# Substitutions in a nanobody against a bacterial DUF177 protein

The target is a bacterial DUF177 domain-containing protein: MRIPSAIAPEVRETILFRIEDDPNISEISAENELRLIELAGGADSQPKRLILKGRLKFEFSCECARCLKKIIQPIVTEFESLIDLNAGTIEAKDIEAPPEEGLFKMKSSDEIDLYEELRQRVYLSIPHIIYCRSDCKGLCFICGCDLNVSECGCSRDEKDGQFSVLKKLLHDD

The starting binder is a 115-residue nanobody (VHH): QVQLQESGGGLVQPGGSLRLSCAASGSISLIEIQGWYRQPPGKQREWVATINIFDRTNYADSVKGRFAISRDNAKNTVYLQMNDLKPEDTAVYYCNAEMRSRDSWGQGTQVTVSS

In silico complex, binder last:
Amino acid sequence: MRIPSAIAPEVRETILFRIEDDPNISEISAENELRLIELAGGADSQPKRLILKGRLKFEFSCECARCLKKIIQPIVTEFESLIDLNAGTIEAKDIEAPPEEGLFKMKSSDEIDLYEELRQRVYLSIPHIIYCRSDCKGLCFICGCDLNVSECGCSRDEKDGQFSVLKKLLHDD
Amino acid sequence: QVQLQESGGGLVQPGGSLRLSCAASGSISLIEIQGWYRQPPGKQREWVATINIFDRTNYADSVKGRFAISRDNAKNTVYLQMNDLKPEDTAVYYCNAEMRSRDSWGQGTQVTVSS
């Protein structure tokens, strides 16, 4: 991605990429905007600080947290990152990021490679818990049937009775 | 904010067809999933069909093979083509747009299937 300058202080580019070692993540579309916010002092006016604004679009293959059905979750998210070219670090806005060197690298004097920053943002965007639908009823804890498509023959009392009998046996033993 | 406007409902005979439309406006760039739900008389709202930003579609078993969801990105409009309509398809149909933090819903459009 080309770095902004005093003459062209905003650069926009859509990057299509894959995370090679994760088959659960589709090709990612990253719609990026780099904006110049600070120049280094002196006559050469080199870029010092940039803001990266991005929008990520991809699919994540996972299992529903309630019924364990295999699902493909679409993800659309936006982020902002501060890039300090002199320090060689990126600071994430609105989320805590480790103060790590090397979330970017220069391809040339005027091109930046954001792969590691974008990869980190992809993983940060994936919810910890995903349901196939918001009203998923899940599985019966006795027989494991999918309560979204049927009612099992298990009753609340039968389920409690089986568990109670087991508890009594463990207590006496 | 996303605003949704349904249209295309009406009265139809069994075996007939209707096409519902849902036009989206506002902050539509954050939409992950769009879909259709319906509320039959005296019953709870139930899911019918969804389409995601990559055009993957899913259908409730009761409508598979009869209903088709599609999207026209140039018009920001999602369609539900309903064929071989049955009396049990009678309901208020709502369109829905899912975003990361919330859903948006339309006002609903009535579909009545009777002889």

The nanobody sits on target strands carrying R55 to E59 and I72 to E78, a surface that mixes charged side chains with the nonpolar P74 and V76. CDR1 and CDR2 supply most contacts, while R100 in CDR3 reaches target S125. Numbering is sequential along each chain, not by an antibody scheme.

All structures and binding outcomes here are computed predictions, not measurements. Each mutant is built on the current lead, initially the starting design, and compared with it.

1. S29T/L30I changes CDR1, where S29 grazes target R55 and V76, and L30 rests on target E78. Predicted binding deteriorates sharply, and both substitutions are dropped. The mutant has no reliable pose. Both new side chains branch next to the backbone, which may distort the loop.

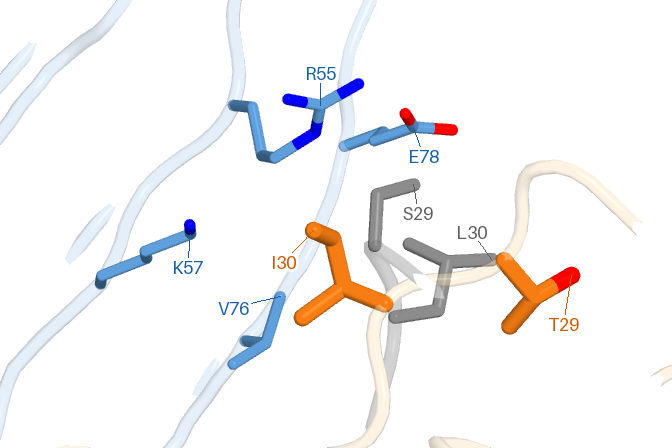
S29T/L30I overlaid on the earlier pose near target R55, K57, V76 and E78, with old side chains gray, new ones orange and target residues blue. Throughout, dashed lines are the polar contacts of just the one model drawn; a bond that most other predictions lack is treated as absent in the text.

2. E98R/S101Q replaces CDR3 residues that have no steady target contact. It yields a binder predicted to grip more firmly, and becomes the current lead. R98 hydrogen-bonds to the backbone of target Y131 and C132 and lies against Y131. Q101 also bonds to that tyrosine's backbone and packs against target P127 and I130. R100 leaves target S125, while S29 gains a backbone hydrogen bond to target R55 and L30 extends onto target V76 and T77. Long hydrogen-bond donors seem to suit the exposed backbone of this target loop, giving the nanobody another anchor.

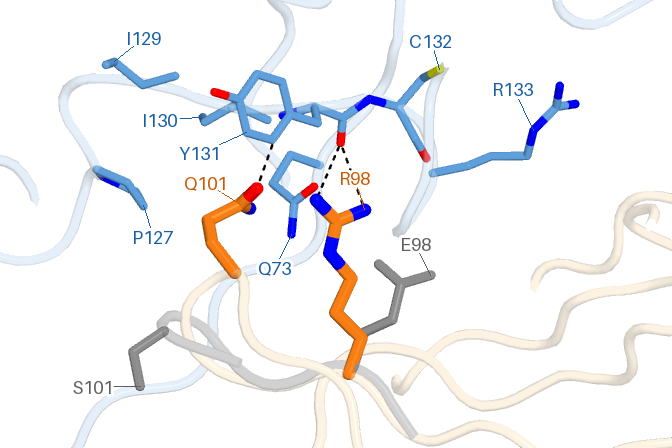
E98R/S101Q beside target P127 and I130 to R133, with the old binder overlaid on the new pose.

3. S29R/I53V alters S29, whose backbone bonds to target R55, and CDR2's I53, which touches target K57, P74 and V76. With this pair present, the modelled hold tightens, and the mutant takes the lead. R29 keeps the backbone bond and forms a salt bridge with target E78, while V53 gives up P74. The bridge plausibly outweighs the repulsion between R29 and target R55, though the valine may contribute too.

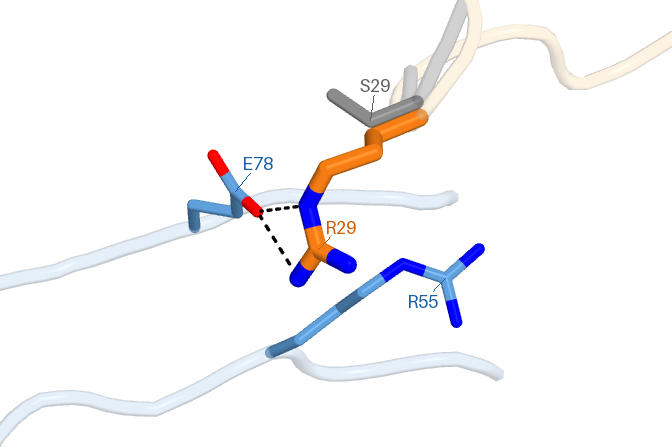
S29R with target R55 and E78.

4. V53K/F54T/R56Y/D103Y rewrites much of CDR2 and one CDR3 position. V53 touches target K57 and V76, F54 lies across target K57, F58, E59 and P74, R56 pairs with target E59, and D103 brushes target S134. The current lead is predicted to remain the better binder by far. No dependable pose emerges. Losing an aromatic ring and a salt bridge, and putting lysine beside target K57, are all plausible costs.

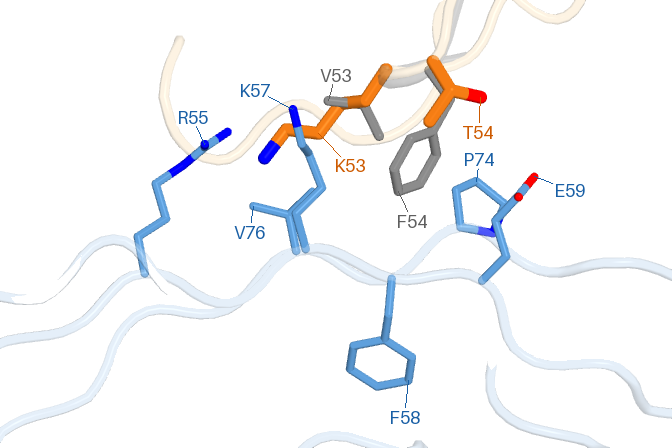
V53K/F54T overlaid on the earlier pose near target K57 to E59, P74 and V76.

5. R29A/R98E removes the arginine bridging to target E78 and the one that now bonds to target Y131's backbone and leans on R133. Predictions suggest this makes binding less potent, so both arginines stay. A29 only skims target R55 and V76, E98 hardly reaches target R133 and S134, and Q101 loses target I130. Neither replacement can donate a side-chain hydrogen bond, which probably weakens both ends of the interface.

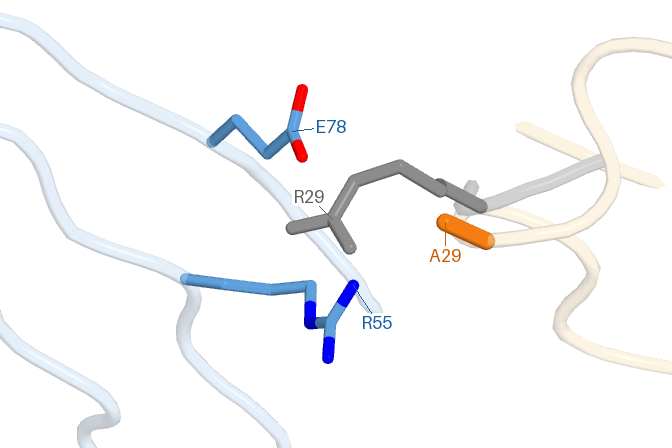
R29A with target R55 and E78.

6. E32D/F54I changes E32, which runs along target P74, I75 and V76 and hydrogen-bonds to V76's backbone, and F54, the ring over target K57 to E59. The result is a much looser predicted binder than the current lead, and is discarded. Its placement is uncertain. Aspartate may be too short to reach the strand backbone, and isoleucine lacks the ring's flat face.

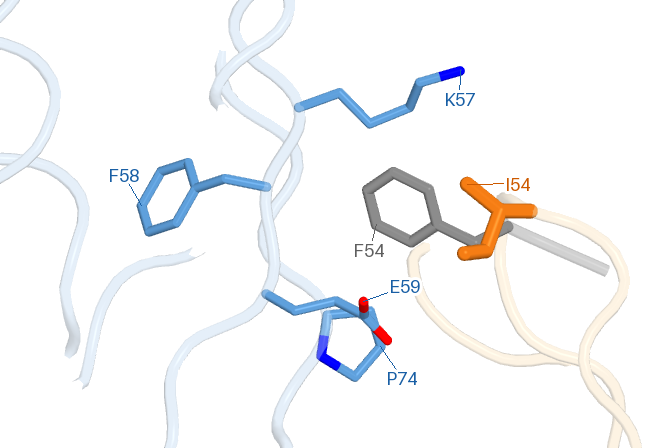
F54I overlaid on the earlier pose near target K57, F58, E59 and P74.

7. R29K/R98K puts lysines in place of the arginines that engage target E78 and Y131. Computed binding deteriorates greatly, leaving the lead unchanged. K29 keeps the backbone bond and packs on target R55 but forms no bridge to E78, while K98 only grazes target Y131 and S134. Framework Y37 loses target S134 and D135, and Q101 loses target P127. Positive charge alone appears insufficient: arginine's reach and broad hydrogen-bonding tip probably matter at one or both positions.

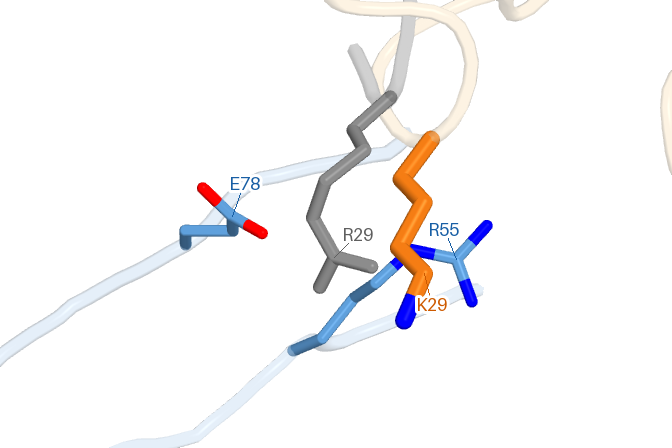
R29K with target R55 and E78.

8. Q101I/D103S replaces Q101, which contacts target P127, I130 and the Y131 backbone, and D103, lightly touching target S134. The mutant is expected to grip far less firmly than the current lead and is set aside. It finds no convincing pose. Isoleucine could offer nonpolar packing but cannot make glutamine's hydrogen bond, a likely cost, though D103S may share the blame.

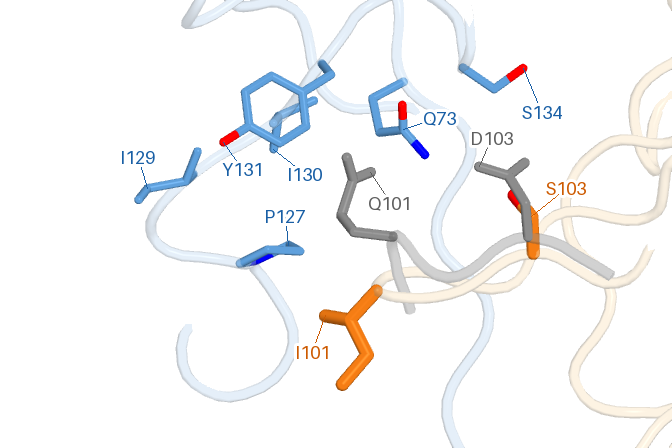
Q101I/D103S overlaid on the earlier pose near target P127, I130, Y131 and S134.

9. E32H/F54L revisits the glutamate bonded to target V76 and the phenylalanine over target K57 to E59 and P74. With these substitutions, the predicted hold loosens drastically, and neither is kept. No clear binding mode is found. Histidine may miss the backbone bond, while leucine, though hydrophobic, may cover too little surface.

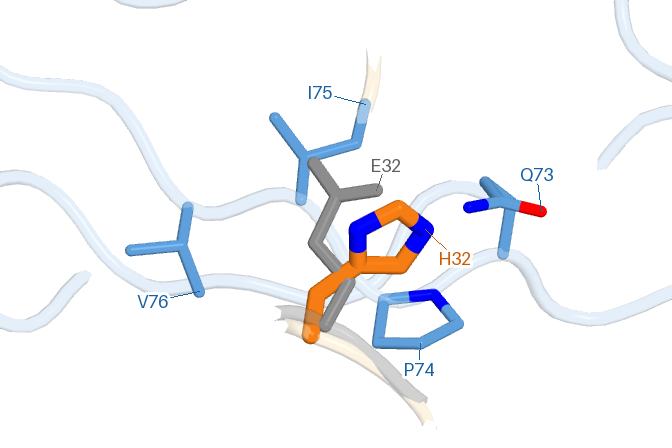
E32H overlaid on the earlier pose near target Q73 to V76.

10. L30K/E32F changes the CDR1 residues that together line target P74 to E78. The current lead stays, predicted to be much the stronger binder. The mutant cannot be placed with confidence. Phenylalanine's side chain cannot hydrogen-bond to the strand, and lysine brings charge to a spot beside nonpolar target V76, so either could be responsible.

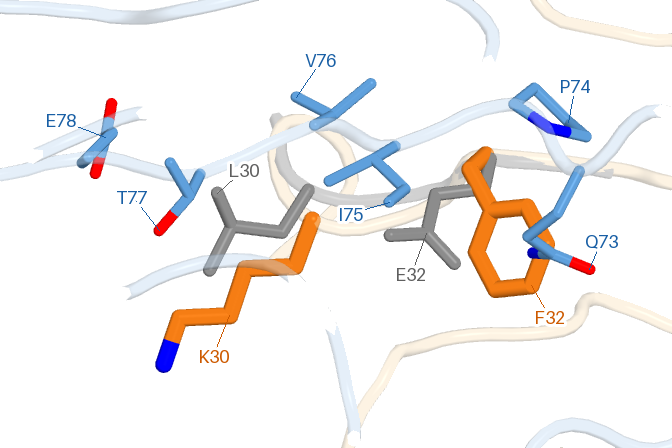
L30K/E32F overlaid on the earlier pose near target Q73 to E78.

11. F54L/R56P replaces the CDR2 ring and the arginine that both contact target E59. The computed effect is far less potent binding, so the pair is dropped. The pose is unresolved. Beyond losing the ring, the mutant lacks the salt bridge, and proline may strain the backbone.

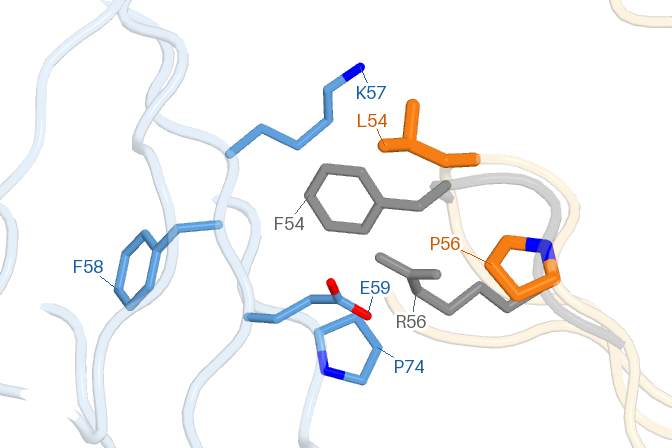
F54L/R56P overlaid on the earlier pose near target K57, F58, E59 and P74.

12. I28T/Q34L/N52T/R100G changes N52, which rests on target P74, along with residues that have no lasting target contact in the current lead. The result is a tighter predicted binder, and all four substitutions carry forward. T52 still touches P74, the other three remain out of steady contact, and V53 loses target V76. The contacts do not explain the gain. Loop shape may be involved, but no single substitution can be credited.

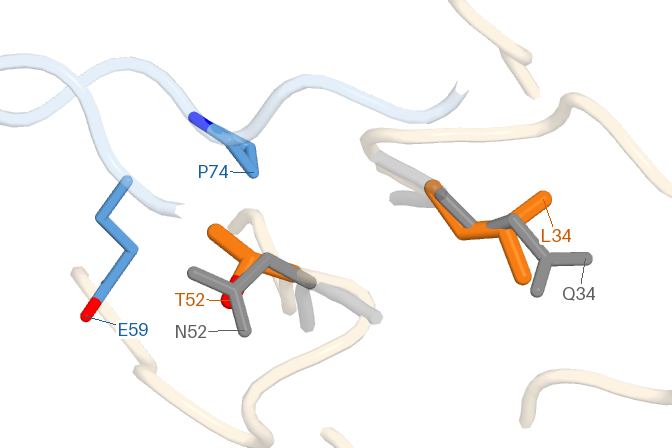
Q34L/N52T with target E59 and P74.

13. T52I/F54R alters the CDR2 residues that share target P74, with F54 also covering target K57 to E59. Modelled binding deteriorates steeply, and the current lead stands. There is no trustworthy pose. Arginine might be repelled by target K57 despite nearby E59, and isoleucine might crowd P74.

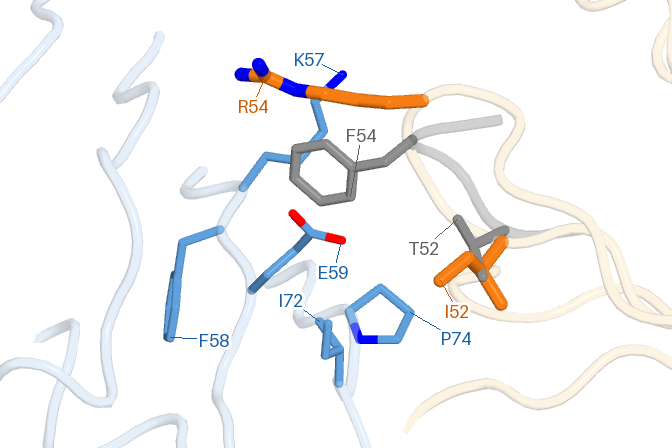
T52I/F54R overlaid on the earlier pose near target K57 to E59, I72 and P74.

14. L30F/T52L enlarges L30, lying on target V76 to E78, and T52, lying on target P74. This yields a binder predicted to grip much less firmly, and it is discarded. It settles into no definite pose. Extra hydrophobic bulk may simply not fit at one or both sites.

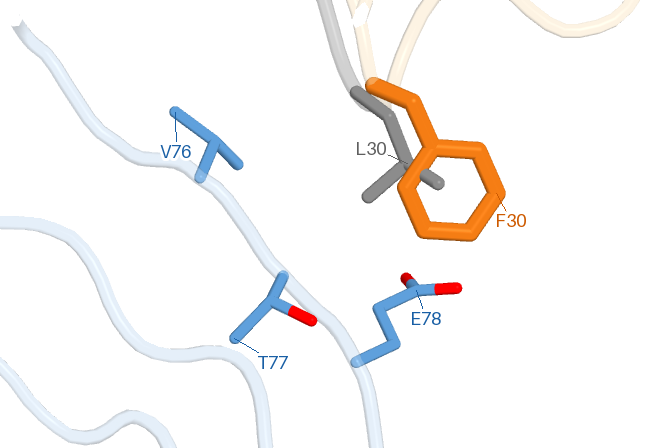
L30F overlaid on the earlier pose near target V76, T77 and E78.

15. F54L/R56E changes the ring over target K57 to E59 and reverses the charge of the arginine paired with E59. With both present, the hold is expected to loosen severely, so the lead is retained. The modelled placement is unreliable. E56 would face a like charge, although every mutant containing F54L has fared badly whatever accompanies it.

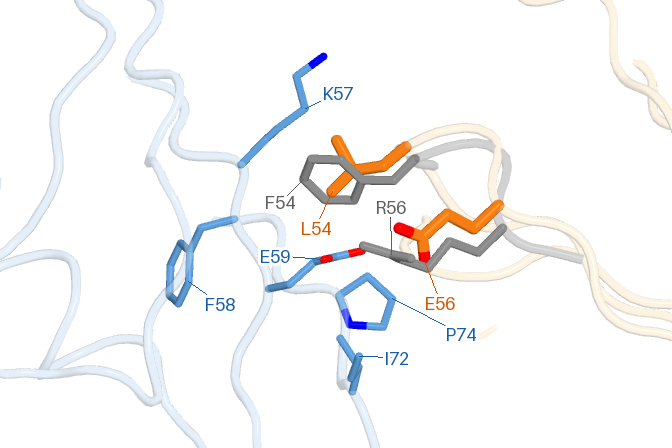
F54L/R56E with target K57 to E59, I72 and P74.

16. R29H/M99I replaces R29, salt-bridged to target E78, and M99, which makes no steady target contact. The current lead is roughly matched in predicted binding and keeps its place. H29 retains the backbone bond to target R55 and hydrogen-bonds to E78. I99 stays clear of the target, and L30 loses target V76 and T77. A hydrogen bond to E78 can apparently stand in for the salt bridge.

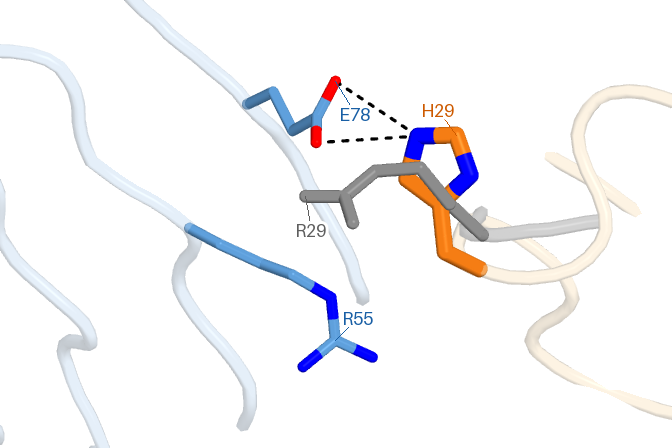
R29H with target R55 and E78.

17. R29G/I33L removes the side chain that reaches target E78 and reshapes I33, which touches target P74. Predictions make this a far less potent binder, and it is not kept. G29 still bonds to target R55 through its backbone and L33 still touches P74. V53 regains target V76, and N96 gains a hydrogen bond to target S134. The lost E78 link and a more flexible CDR1 are likely costs, though I33L may also hurt.

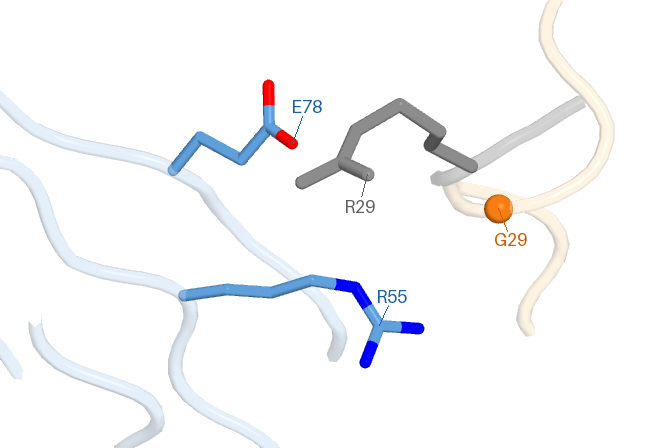
R29G with target R55 and E78.

The best design overall is mutant 12, which adds I28T/S29R/Q34L/N52T/I53V/E98R/R100G/S101Q to the start. It has a confidently modelled interface and is predicted to bind far better than the starting nanobody.

Its sequence is: QVQLQESGGGLVQPGGSLRLSCAASGSTRLIEILGWYRQPPGKQREWVATITVFDRTNYADSVKGRFAISRDNAKNTVYLQMNDLKPEDTAVYYCNARMGQRDSWGQGTQVTVSS

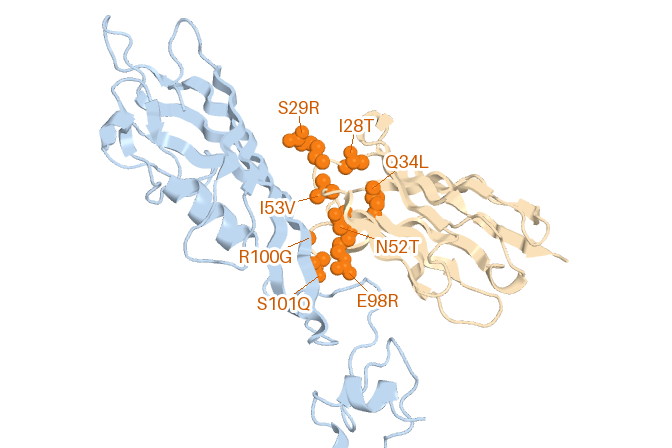
The final complex, with the target pale blue, the binder pale orange and side chains that differ from the start as orange spheres.

## What this target wants from a binder

The predictions favor a binder that engages both the target's strands and its P127 to D135 loop. Substitutions always came in groups, so preferences at single positions are inferences.

Along target P74 to E78, they favor leucine at binder position 30, glutamate at 32 for the V76 backbone, and compact packing on P74 from I33 and T52. Position 29 does best with a side chain that bonds to target E78, either arginine or histidine. Over target K57 to E59, they favor V53, the flat ring of F54 and the R56 salt bridge.

At the target loop, they favor long hydrogen-bond donors, R98 and Q101, directed at the Y131 backbone. Binder D103 adds a hydrogen bond to target S134, and framework Y37 and W47 lie against target D135 and R133, respectively.

The predictions argue against replacing binder E32, F54 or L30, since every mutant that does so loses a reliable pose. They also discourage extra hydrophobic bulk at 52, giving up R56 or Q101, and treating lysine as interchangeable with arginine at 29 and 98.